# Reshaping a nanobody against a DUF2442 protein

The target is a DUF2442 domain-containing protein from Dyadobacter: MIDIADDLDRMILDSGLQIRHFGFARDLDLALFILTNKRVITRSLSSFPDLKKAEDYDLDQYRISEMGIHWPELDVDISLRGLLQEEKVLTK

The starting binder is a nanobody (VHH) of 125 residues: DVQLVESGGGLVQPGGSLRLSCAASGRTFSTNTMGWFRQAPGKEREFVVAITSSGETLDAVSLEGRFTISRDNAKNTVYLQINSLRPEDTAVYYCASLGLPPPGERFPPVIKSYWGQGTLVTVSS

Predicted starting complex, target first:
């Protein structure tokens, strides 16, 4: 990763913060991203339309990386940096 | 499978404190992550806090740490302590049993969840 331009990128790299677990409840339109520091980012599942319309089997075909969570078969990539920016998660 | 009954809601003044309880029935209470969600009028339900079967707490990034969760597996009960109450904490608070996999295990990501009917907390000056 060449573009470490802000404090958020530095915090992620320095701390090793990653997505530890992902889950969602369709009946609540909720997606939960559980981080390695035990913080939870919540989003509406509707903000990810390709995930919302996917079958449960396809949602199971994800990979977690240092950069985020990925569904290759759905062509969905969700970056941890992007999640933290939208949540306005500040330095702790 | 699991029945959840919340209690302890009511009218409180700003700056006050309130303790909510959630009584669970069912044999999977001690193995499930238990959590609290809330829904303010006209808003979507949002995650507040959860506690794993091992006692590890999970906190919402969007909320300050004014919410403390605990569990008593012997009584099949989970508690939510809300401190420094503010008018924006006015909401129906829901207890939930979340079938989250253990850390490091890979399971289908769809959560099988069980919900109570909620208990209303009103914070007004």

The site is a set of target strands, carrying hydrophobic Phe24, Leu32 and Val40 and basic Lys38 and Arg39, with helices alongside. The nanobody meets it through CDR2, CDR3 and its framework. Numbering is sequential along each chain rather than by an antibody scheme.

All structures and outcomes here are computed, with no experiment behind them. Each variant is compared with the working design, the best so far.

## 1. L100N + V110N

In CDR3, Leu100 has no steady target contact and Val110 rests on the target's Phe24. Is this pair predicted to be deleterious to binding?

No, it is about neutral, and the starting sequence stays. Asn110 keeps the Phe24 contact and hydrogen-bonds to the target's Asp56, while Asn100 touches nothing steadily. Lost contacts with the target's Leu28 and Gly23 may offset the new bond.

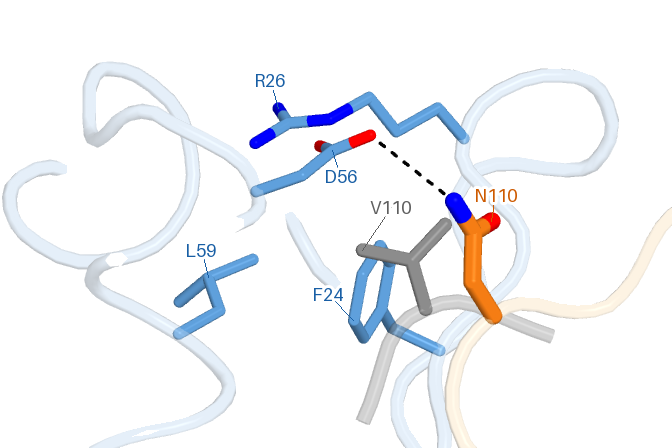
V110N near the target's Phe24 and Asp56, with the old side chain gray, the new one orange and target residues blue. In every panel, a dashed line is a polar contact in that particular model; the discussion ignores those that don't recur across predictions.

## 2. E56Q + V110A

Glu56 in CDR2 lies against the target's Lys38, and Val110 against its Phe24. What's the verdict?

Unfavourable, with weaker predicted binding. No reliable pose emerges, so there are no new contacts to read. Losing a negative charge near lysine could hurt, as could shrinking the side chain that covers the aromatic ring.

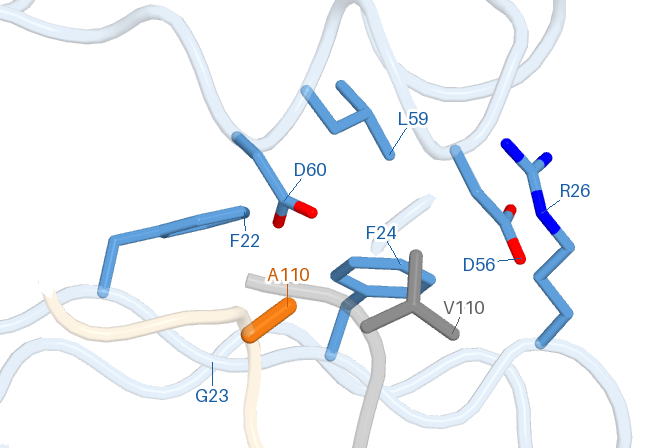
V110A with the target's Phe24, Arg26 and Asp56.

## 3. E56Y + P109F

Glu56 meets the target's Lys38, while Pro109 in CDR3 only grazes target residues 22–24, Asp60 and Tyr62. Is this variant's predicted binding stronger or weaker?

Much weaker, and the binder cannot be placed with confidence. The large rings may not fit, or the loop may miss proline's rigidity.

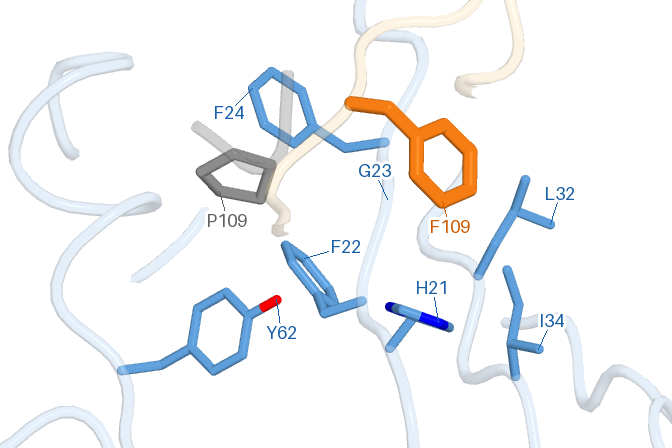
P109F with the target's Phe22, Phe24 and Tyr62.

## 4. L100I + R106T

Neither Leu100 nor Arg106, both in CDR3, holds a steady target contact. Are these replacements expected to increase affinity?

Yes, an increase is expected, and this becomes the working design. Ile100 still has no partner, and Thr106 just brushes the target's Arg20, His21 and Ile34. Such light contacts explain little, though removing a positive charge near Arg20 may help.

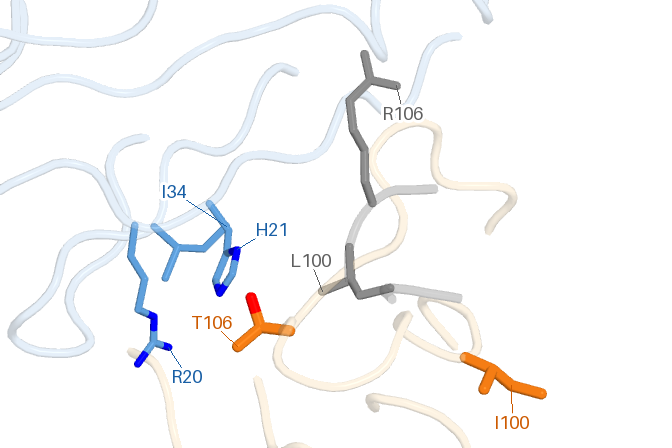
R106T and L100I near the target's Arg20, His21 and Ile34, with the old binder laid onto the new pose.

## 5. P102R + F107I

In CDR3, Pro102 has no lasting contact, and Phe107 covers the target's Leu32 and Ile34. Does the model find this pair deleterious?

No; it is predicted to be advantageous, and both replacements are carried forward. Arg102 forms a salt bridge with the target's Asp60, and Ile107 keeps the Ile34 contact. The binder's Gly104 and Thr106 gain hydrogen bonds to the target's Arg20 and His21, respectively. Charge pairing and a better-seated loop could both contribute.

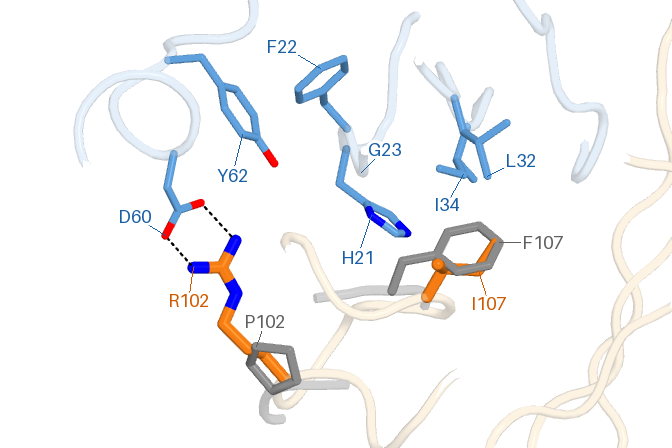
F107I and P102R with the target's Leu32, Ile34 and Asp60.

## 6. P101I + I107R

Pro101 in CDR3 makes no steady contact, while Ile107 leans on the target's Ile34. What's the verdict here?

Very unfavourable: predicted binding is far weaker. The pose shifts, with Ile101 skimming Ile34 and Arg107 lying against the target's Asp60 and hydrogen-bonding to its Gln61. The binder's Asp59 loses its salt bridge to the target's Arg39. With other contacts both gained and lost, the cause is unclear, but the loop may sit poorly in this arrangement.

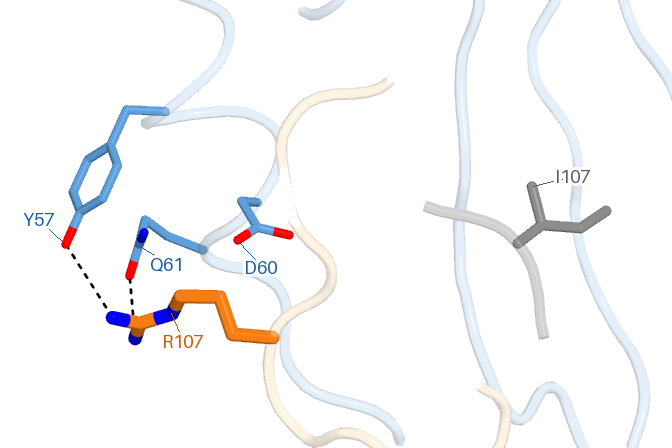
I107R near the target's Tyr57, Asp60 and Gln61, with the old binder laid onto the new pose.

## 7. E56S + I107L + V110E

In the working design, Glu56 forms a salt bridge with the target's Arg20 and touches its Lys38. Ile107 meets the target's Ile34, and Val110 its Phe24 and Asp56. Stronger or weaker predicted binding?

Far weaker. In a shifted pose, Ser56 hardly reaches Lys38, Leu107 has no steady contact, and CDR3 loses its hydrogen bonds to the target's Arg20 and His21. Glu110 stays on Phe24 but sits close to Asp56, so repulsion probably compounds the lost salt bridge.

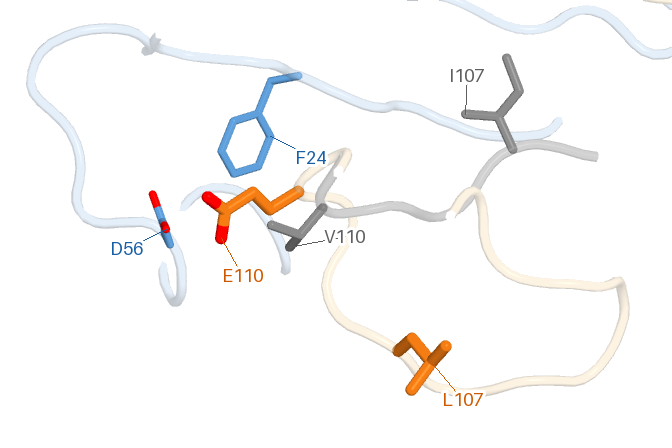
I107L and V110E near the target's Phe24 and Asp56, with the old binder laid onto the new pose.

## 8. L58F + D59R + G104L

In CDR2, Leu58 touches the target's Lys38 and Val40, while Asp59 pairs its backbone with theirs and forms a salt bridge to the target's Arg39. Gly104's backbone hydrogen-bonds to the target's Arg20. Is affinity expected to rise?

No; a large decrease is expected. Arg59 keeps the backbone pairing but sets a positive charge beside Arg39, a likely penalty. Phe58 trades Val40 for the target's Ile34, and Leu104 loses the Arg20 bond.

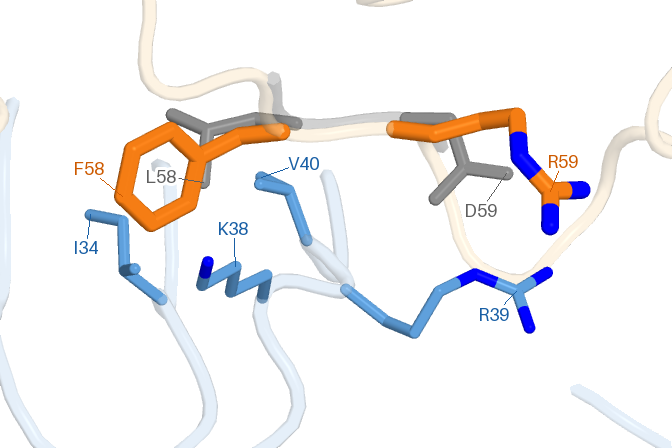
D59R and L58F with the target's Ile34, Lys38, Arg39 and Val40.

## 9. E56L + L58P + V110F

Glu56 and Leu58 together engage the target's Arg20, Lys38 and Val40, while Val110 contacts its Phe24 and Asp56. Is this trio predicted to harm binding?

Yes, severely, and no dependable pose is found. Leucine cannot form the salt bridge, proline may distort CDR2 beside its backbone pairing, and phenylalanine may crowd position 110.

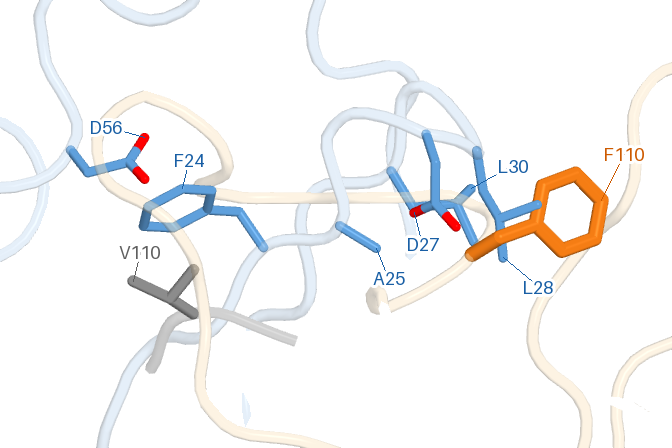
V110F near the target's Phe24 and Asp56, with the variant laid onto the earlier design's pose.

## 10. L58F + G104I

Leu58 sits against the target's Lys38 and Val40, and Gly104 bonds to its Arg20. What's the verdict on this pair?

Unfavourable, as modelled binding weakens. Phe58 again exchanges Val40 for the target's Ile34, Ile104 loses its bond, and the binder's Glu56 switches its salt bridge from Arg20 to Lys38. The drop is smaller than in variant 8, consistent with D59R having added a cost there, although position 104 also differs.

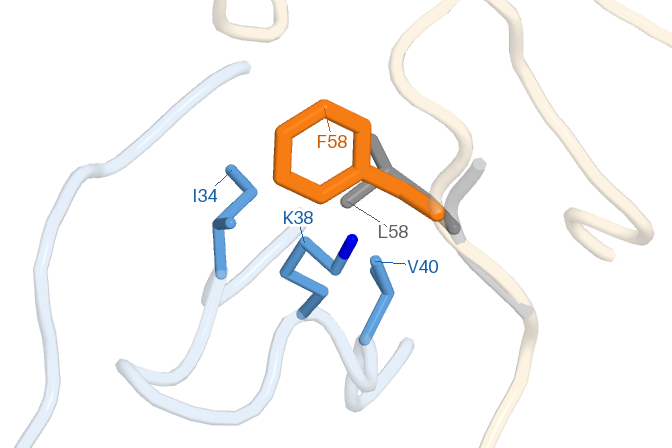
L58F with the target's Ile34, Lys38 and Val40.

## 11. E105I + P109T

In CDR3, Glu105 touches the target's His21, and Pro109 pairs its backbone with the target's Phe24 and touches its Asp60. Which word fits the predicted binding, stronger or weaker?

Weaker. Both positions keep their contacts, and Thr109 adds packing against the target's Phe22 and Phe24 and a hydrogen bond to Asp60. Yet the binder's Gly104 and Thr106 lose their backbone bonds to the target, suggesting that local gains come at the expense of loop shape.

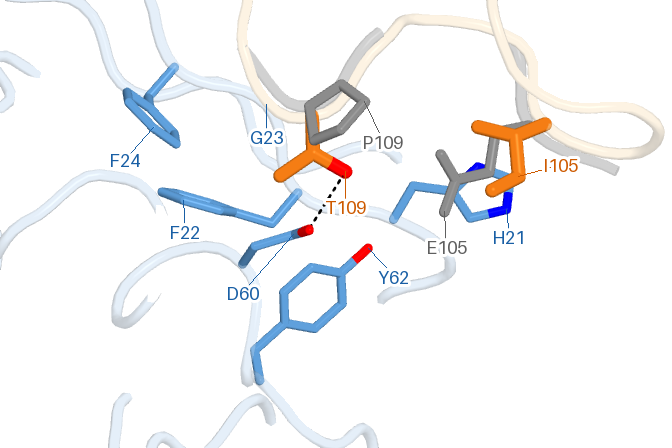
P109T and E105I with the target's His21, Phe22, Phe24 and Asp60.

## 12. E56D + L58Q + T106E

Glu56 pairs with the target's Arg20, Leu58 contacts its Lys38 and Val40, and Thr106 hydrogen-bonds to its His21. Should we expect higher affinity?

No; a steep fall is expected, with no trustworthy pose. Aspartate keeps the charge but may be too short, and polar glutamine may cover Val40 poorly. The share due to T106E is unknown.

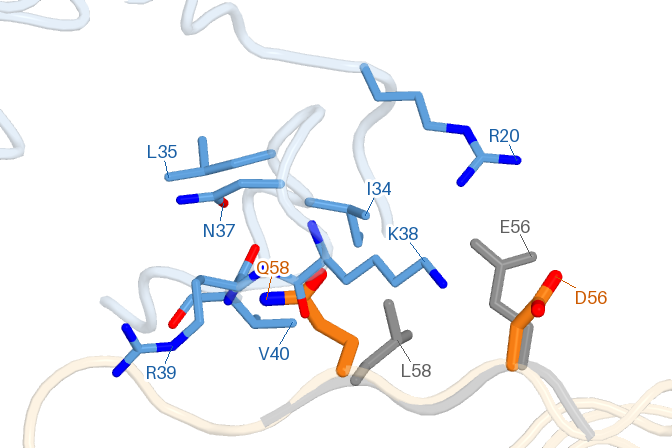
L58Q and E56D near the target's Arg20, Lys38 and Val40, with the variant laid onto the earlier design's pose.

## 13. R102P + T106E

Arg102 holds a salt bridge with the target's Asp60, and Thr106 bonds to its His21. Are these replacements deleterious in the model?

Yes, predicted binding weakens. Glu106 hydrogen-bonds to His21 and gains salt bridges to the target's Arg20 and Lys38, but Pro102 has no steady contact. The link to Asp60 may be worth more than these new charge pairs.

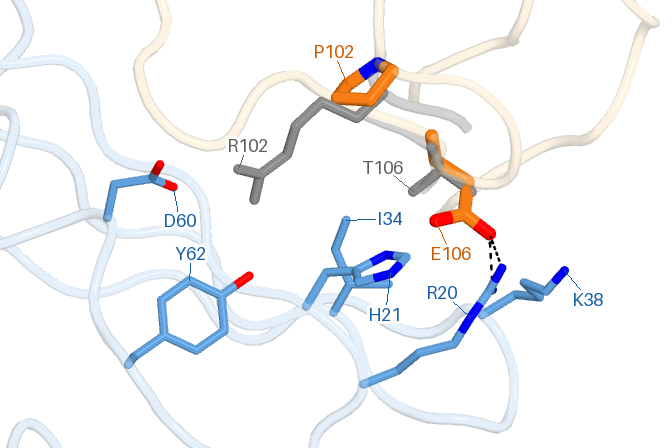
T106E and R102P with the target's Arg20, His21, Lys38 and Asp60.

## 14. D59G + V110L

Asp59 pairs its backbone with the target's Lys38 and Val40, and its side chain with the target's Arg39. Val110 touches the target's Phe24 and Asp56. What's the verdict?

Neutral. Predicted binding is about unchanged, and the working design stays. Gly59 loses the salt bridge but keeps the backbone pairing, and Leu110 preserves valine's contacts. The backbone appears to matter most at position 59, unless leucine masks a loss.

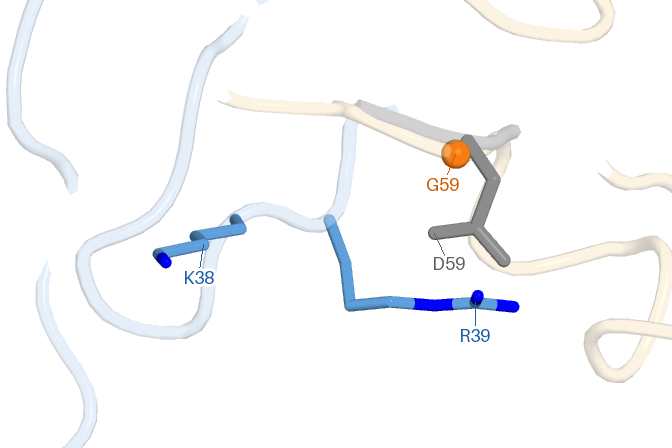
D59G with the target's Lys38 and Arg39.

## 15. G104E + T106S + I111L

Gly104 and Thr106 bond to the target's Arg20 and His21. Ile111 in CDR3 pairs its backbone with the target's Phe24 and nestles against that residue and Ala25. Is modelled binding stronger or weaker?

Weaker. All three keep their backbone bonds, and Leu111 also reaches the target's Leu32. Ser106 lacks threonine's side-chain bond to His21, which may matter, but the contacts give no clear explanation.

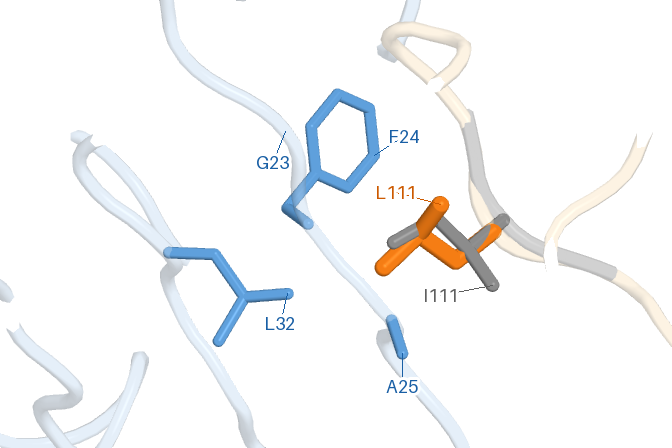
I111L with the target's Phe24, Ala25 and Leu32.

## 16. P108S + I111K

Pro108 in CDR3 grazes the target's Gly23, while Ile111 lies along its Phe24 and Ala25. Is an increase in affinity expected?

No; a large decrease is expected. The pose moves, leaving Ser108 and Lys111 only glancing contacts with the target's Asp60 and Asp56, respectively. Position 111 loses its backbone pairing. Charged lysine probably suits this hydrophobic patch poorly, and removing proline may loosen the loop.

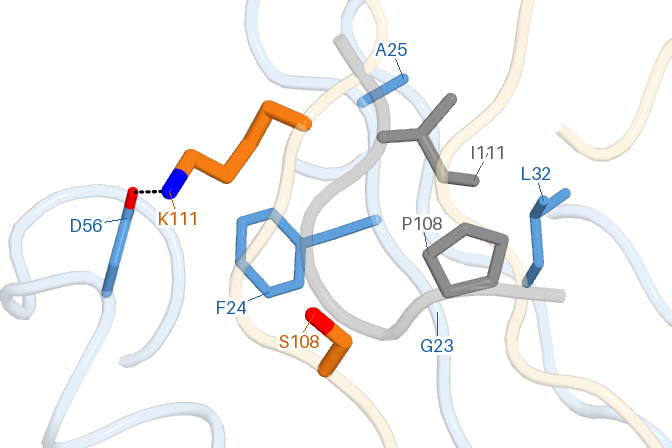
I111K and P108S with the target's Gly23, Phe24, Ala25 and Asp56.

## 17. L58Y + E105K

Leu58 contacts the target's Lys38 and Val40, and Glu105 its His21. Is this pair predicted to be deleterious?

Yes, it is. Lys105 still touches His21, but Tyr58, like phenylalanine before it, leaves Val40 for the target's Ile34. The binder's Glu56 loses its salt bridge to the target's Arg20. A ring at position 58 may unsettle CDR2, though the charge reversal could also contribute.

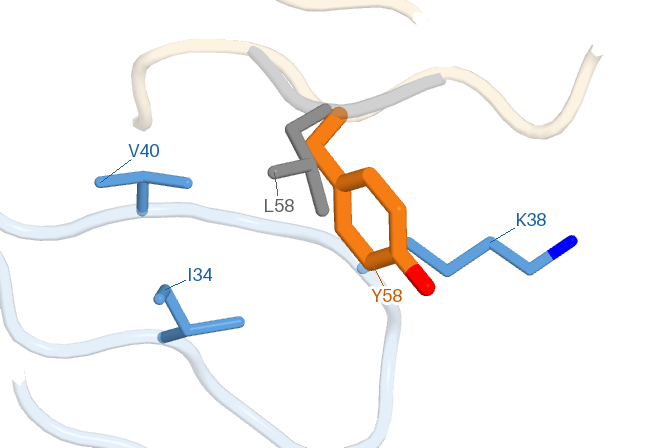
L58Y with the target's Ile34, Lys38 and Val40.

## 18. T33F + P101I + I107R

Thr33 in CDR1 and Pro101 have no steady target contact, and Ile107 rests against the target's Ile34. What's the verdict on these three?

Favourable: predicted binding improves, and this becomes the working design. The pose shifts. Ile101's backbone bonds to the target's His21, and Ile100 reaches its Leu32. Arg107 lies against the target's Phe24 and Asp56 and forms a salt bridge with its Asp60.

Only T33F separates this from variant 6, so it accounts for the reversal. Since Phe33 merely brushes Ile34, it probably acts indirectly, perhaps by supporting a different CDR3 shape.

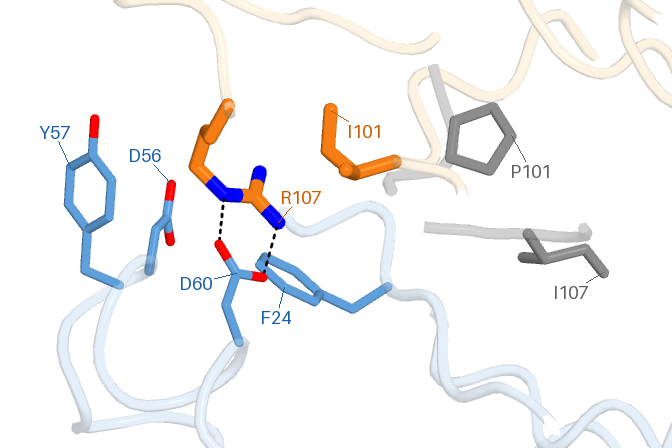
I107R and P101I near the target's Phe24, Asp56 and Asp60, with the old binder laid onto the new pose.

## The resulting design

Variant 18 is the best overall, with a confidently modelled interface and far stronger predicted binding than the start. It carries T33F + L100I + P101I + P102R + R106T + F107R: DVQLVESGGGLVQPGGSLRLSCAASGRTFSTNFMGWFRQAPGKEREFVVAITSSGETLDAVSLEGRFTISRDNAKNTVYLQINSLRPEDTAVYYCASLGIIRPGETRPPVIKSYWGQGTLVTVSS

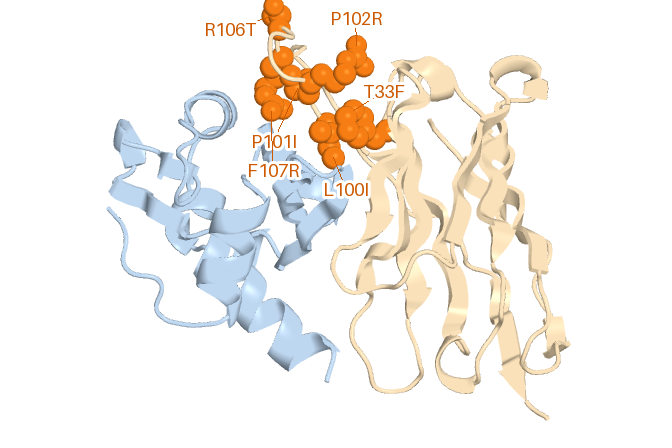
The final complex, with the target pale blue, the binder pale orange and side chains that differ from the start as orange spheres.

## What this target wants

The predictions favor backbone pairing between binder residues 59 and 61 and the target's Lys38–Val40 strand. Beside it, they favor Glu56, long and acidic enough to reach the target's Arg20, and aliphatic Leu58 against its Val40. Every variant altering either has weaker predicted binding, though always with other replacements present. The framework's Phe37, Phe47, Val61 and Trp115 supply hydrophobic cover for the target's Leu28, Leu30, Val40 and Ile41.

In CDR3, the predictions favor an arginine that reaches the target's Asp60, hydrogen bonding to its His21, and hydrophobic contact with its Leu32. Arg102 and Thr106 provide the polar links at first. In the final pose Arg107 and the Ile101 backbone take over, with Ile100 on Leu32. The Ile101 and Arg107 pair is favored only together with Phe33.

The predictions argue against rings or proline at binder position 58, a positive charge at 59 facing the target's Arg39, an acid at 110 facing its Asp56, and lysine at 111. They also caution against replacing Gly104, Pro108 or Pro109, since extra local contacts may not repay a disturbed loop.